A phenylalanine in a helix of the target, an anti-sigma factor from Nocardia, marked the site for a 63-residue minibinder. Around it lay a histidine, aliphatic side chains and several acidic ones. All structures and outcomes here came from computational predictions of the interface, not from measurements.

Target sequence: MVDNTRRSPRRGGAGRGRLRSVGPVGGNGAEHDSTAEFPAGGSEDAEEGGPAYLGEFRVRVPAVVSQLAMLRAVAETVLLTADFTLDVVTDVRVALDEVATALMLAADPGRELECELRYDARGAEVRVSLVSRTEDALEDDSFGRHIVAALTDWMEASCEPYDEGLGGYPVTVRFGRQRDVDEF

Starting binder: PRRRTRRERLIDVFEFWLELFRERHGDDDPRTRRLYRILANAEDASNDELYDVYAAVRRIVRR

That phenylalanine, F143, was contacted by the binder's first and third helices. The first also met the target's H146, A150 and L151, and the third met T90, D91, V94 and E98.

## Round 1: W17F, P30S and V53I

W17, in the binder's first helix, lay against the target's S142, F143 and H146 and hydrogen-bonded to H146. P30 and V53 made no steady target contact. For this variant, the predicted strength of binding grew, and all three edits were kept.

F17 retained the packing without the hydrogen bond, and the binder's V13 reached the target's I147. The smaller ring may have fitted more closely, though the other edits could have contributed.

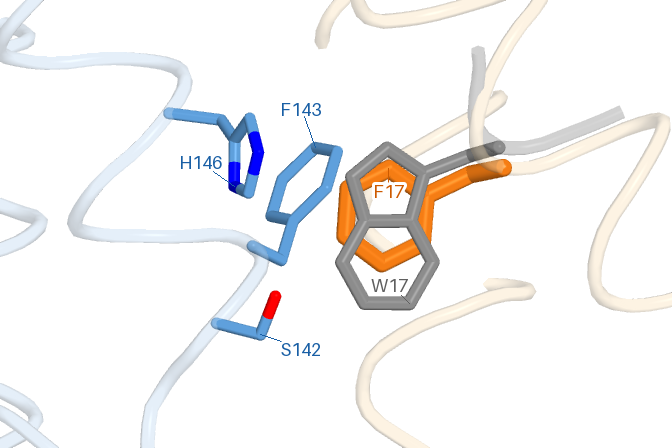
W17F beside the target's S142, F143 and H146, with the old side chain gray, the new one orange and target residues blue. Here and below, any dashes link polar atoms that lie close in one sampled model; the text goes by what most predictions agree on, which may be fewer bonds.

## Round 2: R6I, V13I and R62Y

R6 formed a salt bridge with the target's D91 and touched L151. V13 met H146 and I147, while R62 paired with E98 and D141. The variant was predicted to bind far less tightly than the best design so far.

The binder shifted. I6 only grazed the target, I13 added F143, and Y62 hydrogen-bonded to E98 and touched F143. Lost charge pairing was a plausible cost.

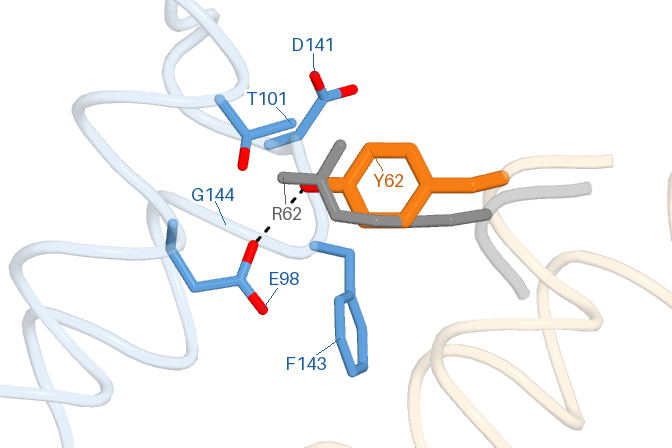
R62Y with the target's E98, D141 and F143.

## Round 3: F16L and E23T

In the first helix, F16 rested on the target's H146, and E23 had no steady contact. Predicted binding with these edits improved, and both were carried forward.

L16 still touched H146, and V13 gained F143, perhaps reflecting a snugger fit. R62 lost its salt bridges, which suggested that they were dispensable.

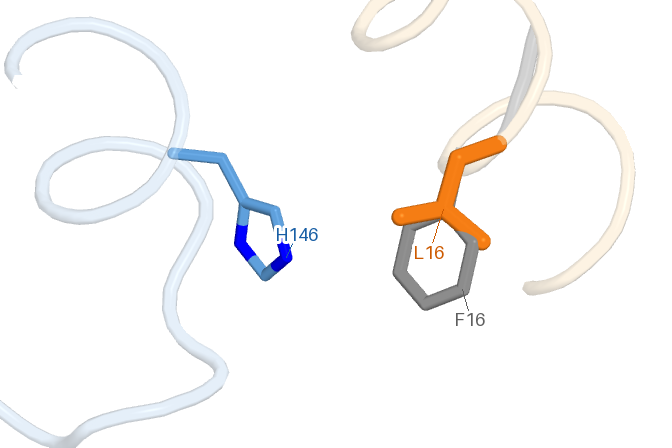
F16L beside the target's H146, with the old binder laid onto the new pose.

## Round 4: L16F, F17H and V61A

L16 touched the target's H146, F17 spanned S142, F143 and H146, and V61, in the third helix, met F143. For this variant, the computed strength of binding shrank sharply.

F16 and A61 kept their partners. H17 touched F143 and hydrogen-bonded to H146, but no longer packed against H146 or S142. A polar ring probably covered this patch less well.

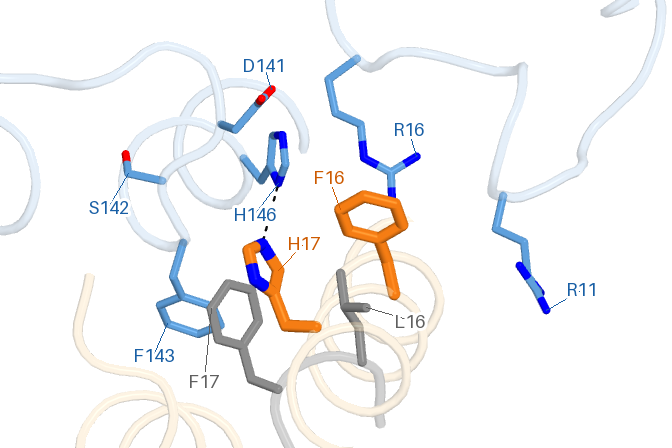
F17H and L16F near the target's S142, F143 and H146.

## Round 5: R3E and R58Y

R3, in the opening loop, paired with the target's D153. R58, in the third helix, paired with E98 and leaned on F143. The variant was expected to bind much less tightly than the best design so far.

E3 made no steady contact, and Y58 kept only F143. The binder's N47 also lost a hydrogen bond to D87. Removing positive charge near an acidic surface may have been responsible.

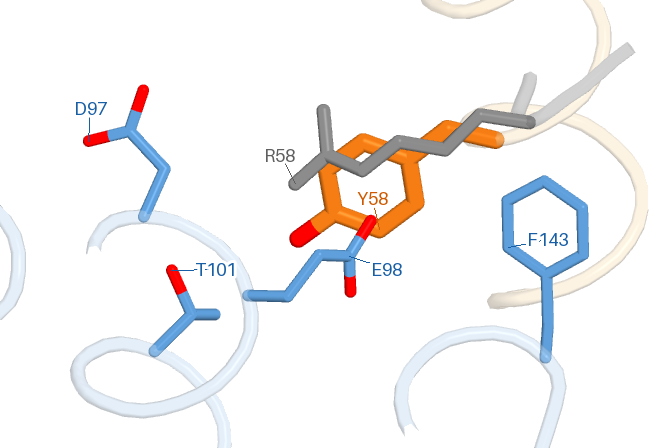
R58Y with the target's E98 and F143.

## Round 6: L10K and R63L

L10, in the first helix, packed against the target's L151, while the terminal R63 brushed E139, S142 and F143. Modelled binding with these edits worsened greatly.

L63 lost contact. K10 kept L151 and paired with D91, but the binder moved, R6 gave up D91, and R9 lost its hydrogen bond to A150. The lysine seemingly displaced an existing salt bridge.

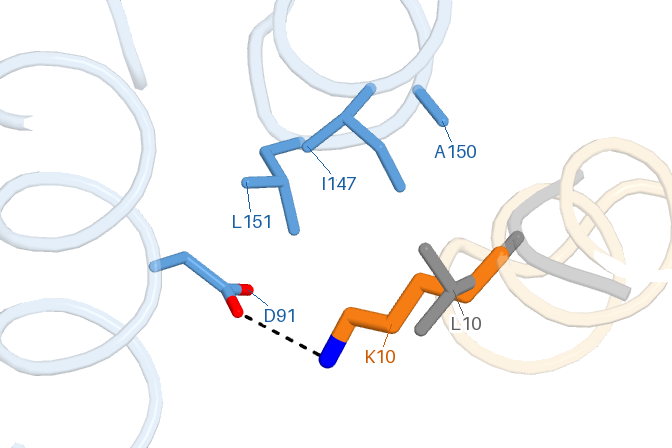
L10K among the target's D91, I147, A150 and L151.

## Round 7: R4P and R59A

Neither R4, in the opening loop, nor R59, in the third helix, steadily touched the target. For this variant, the predicted strength of binding grew, and it became the best design so far.

The pose shifted, but neither new residue made steady contact, so the contacts left the gain unexplained.

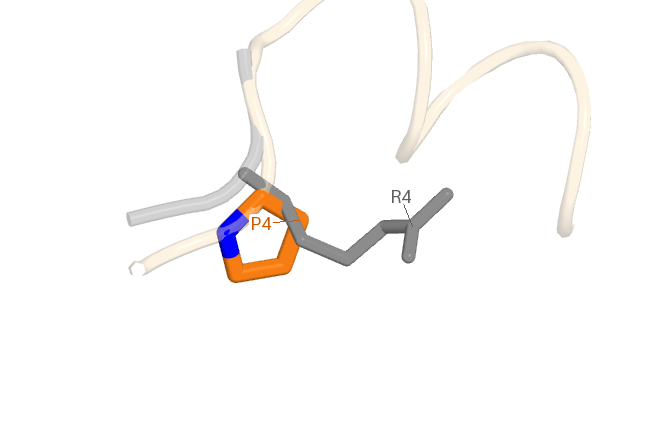
R4P, with no target residue close enough to be drawn.

## Round 8: F17R and V61F

F17 covered the target's S142, F143 and H146, and V61 also touched F143. The variant was predicted to bind far less tightly than the best design so far.

In a shifted pose, R17 kept only F143, and F61 lost steady contact. A flexible, charged chain was probably a poor substitute for the ring, and F61 may have been too bulky.

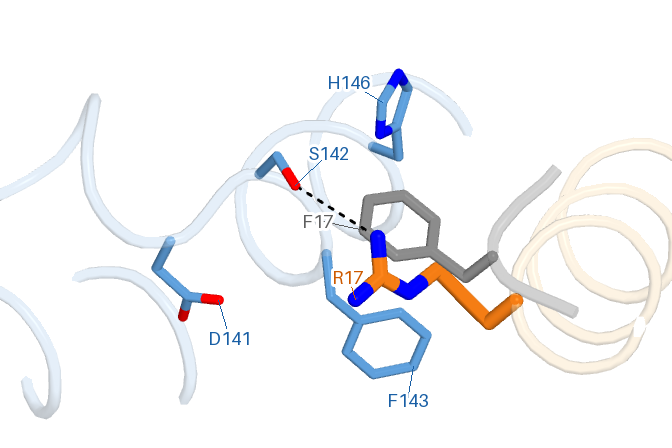
F17R near the target's S142, F143 and H146.

## Round 9: Y51H and Y54K

In the third helix, Y51 lay on the target's T90 and V94 and hydrogen-bonded to D91. Y54 touched V94, F143 and I147, and both packed against and hydrogen-bonded to E98. Computed binding with these edits worsened.

The binder shifted and H51 lost steady contact. K54 formed a salt bridge with E98 and kept F143 and I147. That charge pair apparently could not offset uncovering T90 and V94.

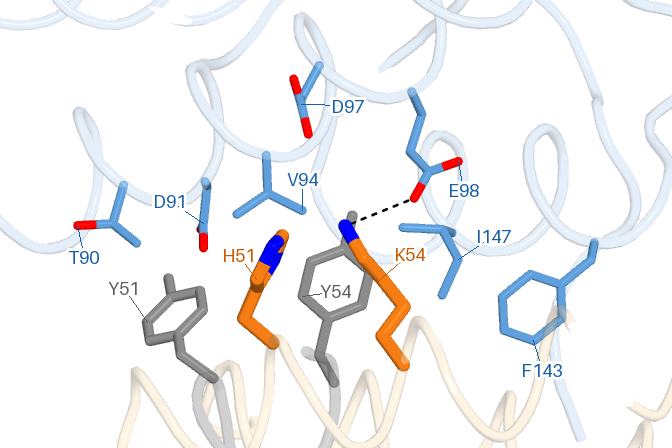
Y54K and Y51H with the target's T90, D91, V94 and E98.

## Round 10: L10K and F14Y

L10 rested on the target's L151, and F14, a helical turn away, skimmed F143 and I147. For this variant, the expected strength of binding shrank steeply.

No reliable pose emerged, so new contacts could not be read. Both edits added polarity near greasy target side chains, a possible cause.

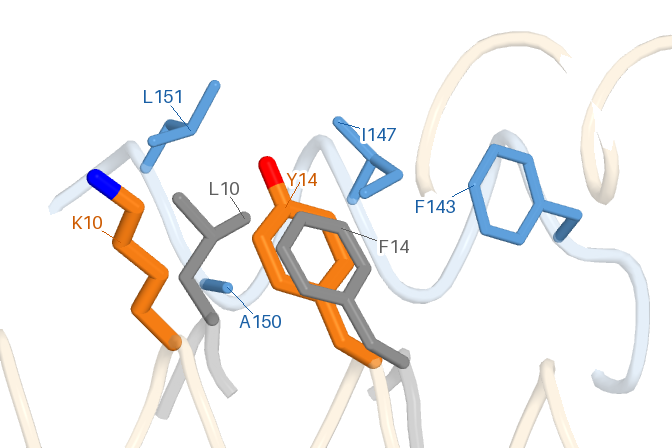
L10K and F14Y laid onto the earlier pose, near the target's F143, I147 and L151.

## Round 11: R9E and L10A

R9 touched the target's A150 and hydrogen-bonded to its backbone, while L10 met L151. The variant was predicted to bind much less tightly than the best design so far.

It could not be placed with confidence. Glutamate cannot donate arginine's hydrogen bond, and alanine offers little nonpolar surface, so either edit may have loosened the first helix.

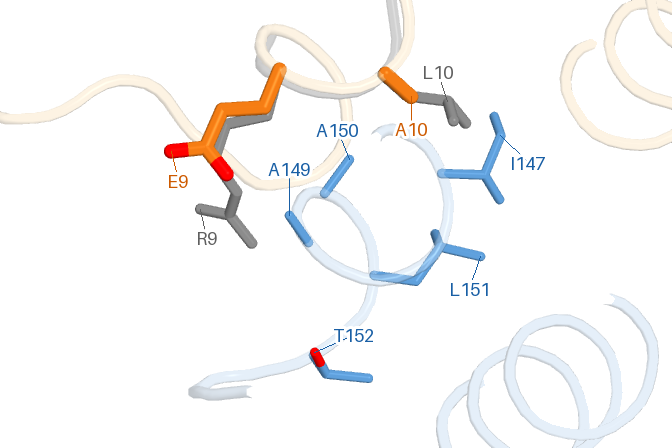
R9E and L10A laid onto the earlier pose, near the target's A150 and L151.

## Round 12: R6N and L16A

R6 paired with the target's D91 and touched L151, though it sat near the like charge of R177. L16 touched H146. Predicted binding with these edits worsened greatly.

N6 kept L151 and hydrogen-bonded to R177 and the A150 backbone, while A16 lost contact. The new bonds apparently did not repay the lost salt bridge and packing.

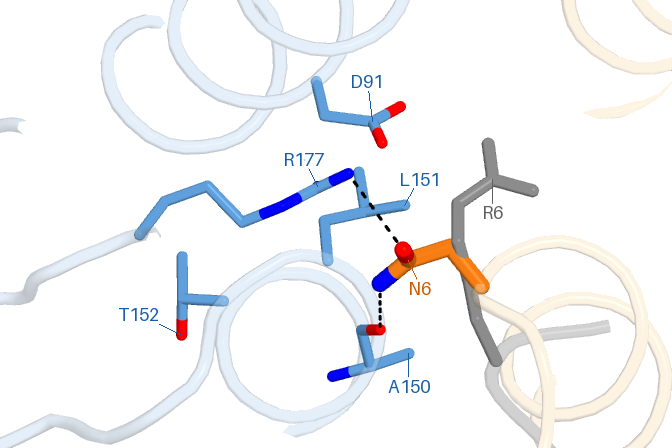
R6N among the target's D91, A150, L151 and R177.

## Round 13: F17M and Y51H

F17 covered the target's S142, F143 and H146, and Y51 engaged T90, D91 and V94. For this variant, the modelled strength of binding shrank sharply.

The binder shifted, M17 held only F143, and H51 just brushed R93 and V94. Both helices probably lost useful packing.

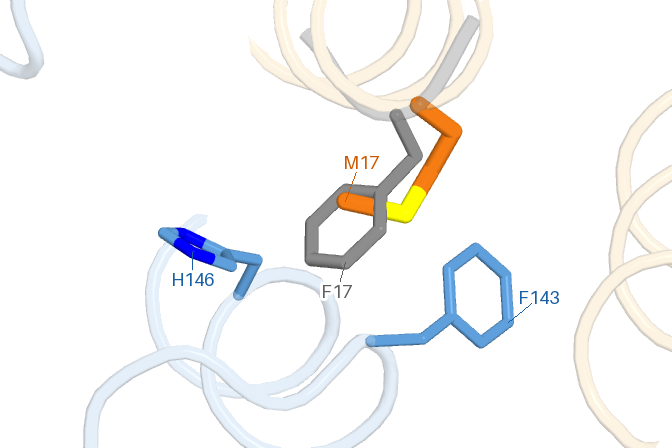
F17M by the target's F143 and H146, with the old binder laid onto the new pose.

## Round 14: L10E, L16M and F17L

L10 met the target's L151, L16 met H146, and F17 spanned S142, F143 and H146. The variant was expected to bind far less tightly than the best design so far.

Its pose was uncertain. An acid beside L151 and near D91 may have been unfavorable, as may the loss of the ring at 17.

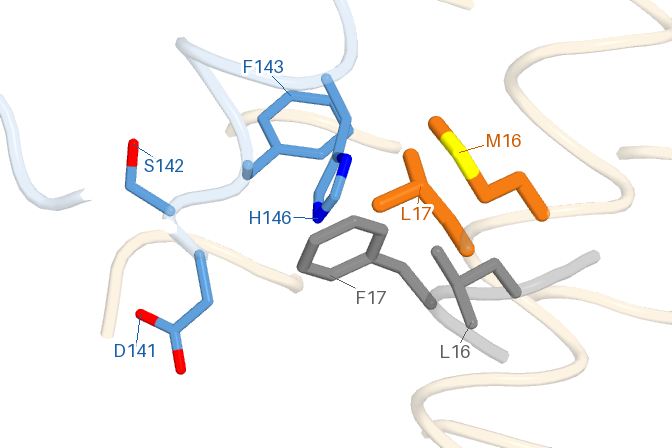
F17L and L16M near the target's S142, F143 and H146.

## Round 15: R58K and V61I

R58 paired with the target's E98, and both R58 and V61 touched F143. Predicted binding with these edits held, and the best design so far was retained.

The pose shifted, and both new residues touched F143, although K58 made no salt bridge. Preserving charge and nonpolar contact may have been enough.

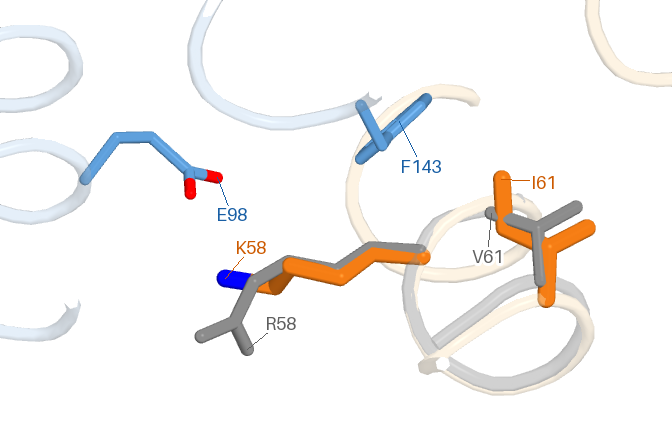
R58K and V61I by the target's E98 and F143, with the old binder laid onto the new pose.

## Round 16: Y51R and V61P

Y51 engaged the target's T90, D91 and V94, and V61 touched F143. For this variant, the computed strength of binding shrank drastically.

No dependable pose was found. Arginine lacks tyrosine's aromatic face, and proline may have distorted the end of the third helix.

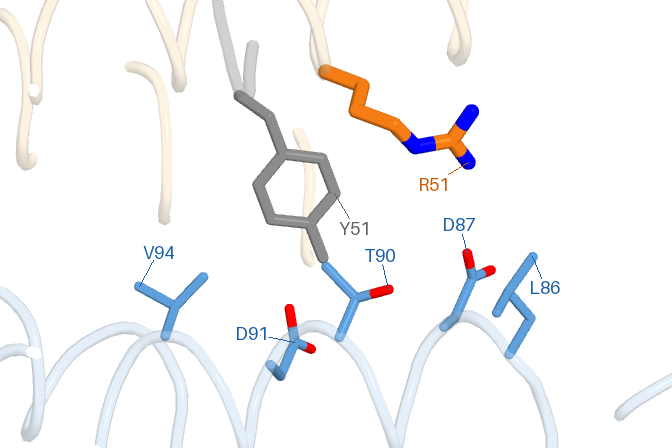
Y51R near the target's T90, D91 and V94.

## Round 17: Y51I and V61G

Y51 again began against the target's T90, D91 and V94, and V61 against F143. The variant was predicted to bind far less tightly than the best design so far.

I51 kept only T90, and G61 lost contact. The binder shifted, with F17 leaving S142 and H146, which suggested that trimming one helix had unsettled the other.

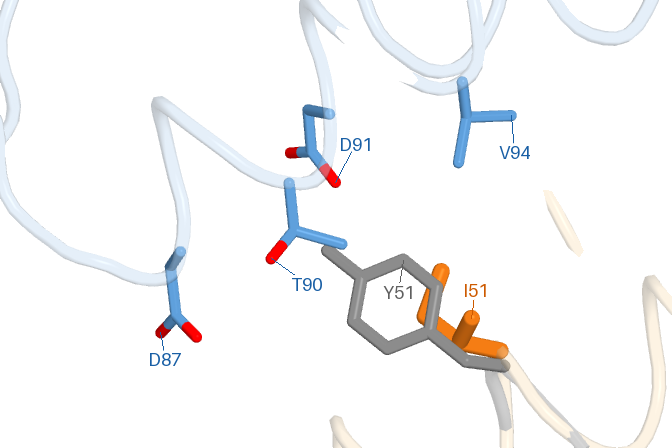
Y51I with the target's T90, D91 and V94.

## What the target favors

The best design came from round 7 and carried R4P, F16L, W17F, E23T, P30S, V53I and R59A. It was predicted to bind far better than the start, with a confidently modelled interface.

Final binder: PRRPTRRERLIDVFELFLELFRTRHGDDDSRTRRLYRILANAEDASNDELYDIYAAVRAIVRR

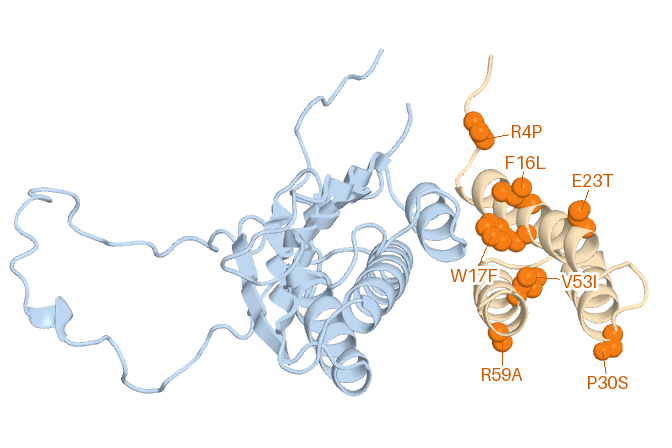
The final complex, with the target pale blue, the binder pale orange and side chains that differ from the start as orange spheres.

Because edits always came in groups, individual preferences remained inferences. The predictions favored nonpolar cover for the target's F143, H146 and I147, supplied by the binder's V13, L16, F17, V57 and V61, with L10 against L151. They favored tyrosines at 51 and 54, which combined packing on V94 with hydrogen bonds to D91 and E98. Around this core, R6 paired with D91, R9 bonded to the A150 backbone and N47 to D87, while 58 accepted arginine or, alongside I61, lysine.

The predictions disfavored charged or very small residues at 10, polar or nonaromatic ones at 17, replacing Y51, and removing the positive charge at 6 or 58. New hydrogen bonds and salt bridges did not rescue variants that gave up existing packing.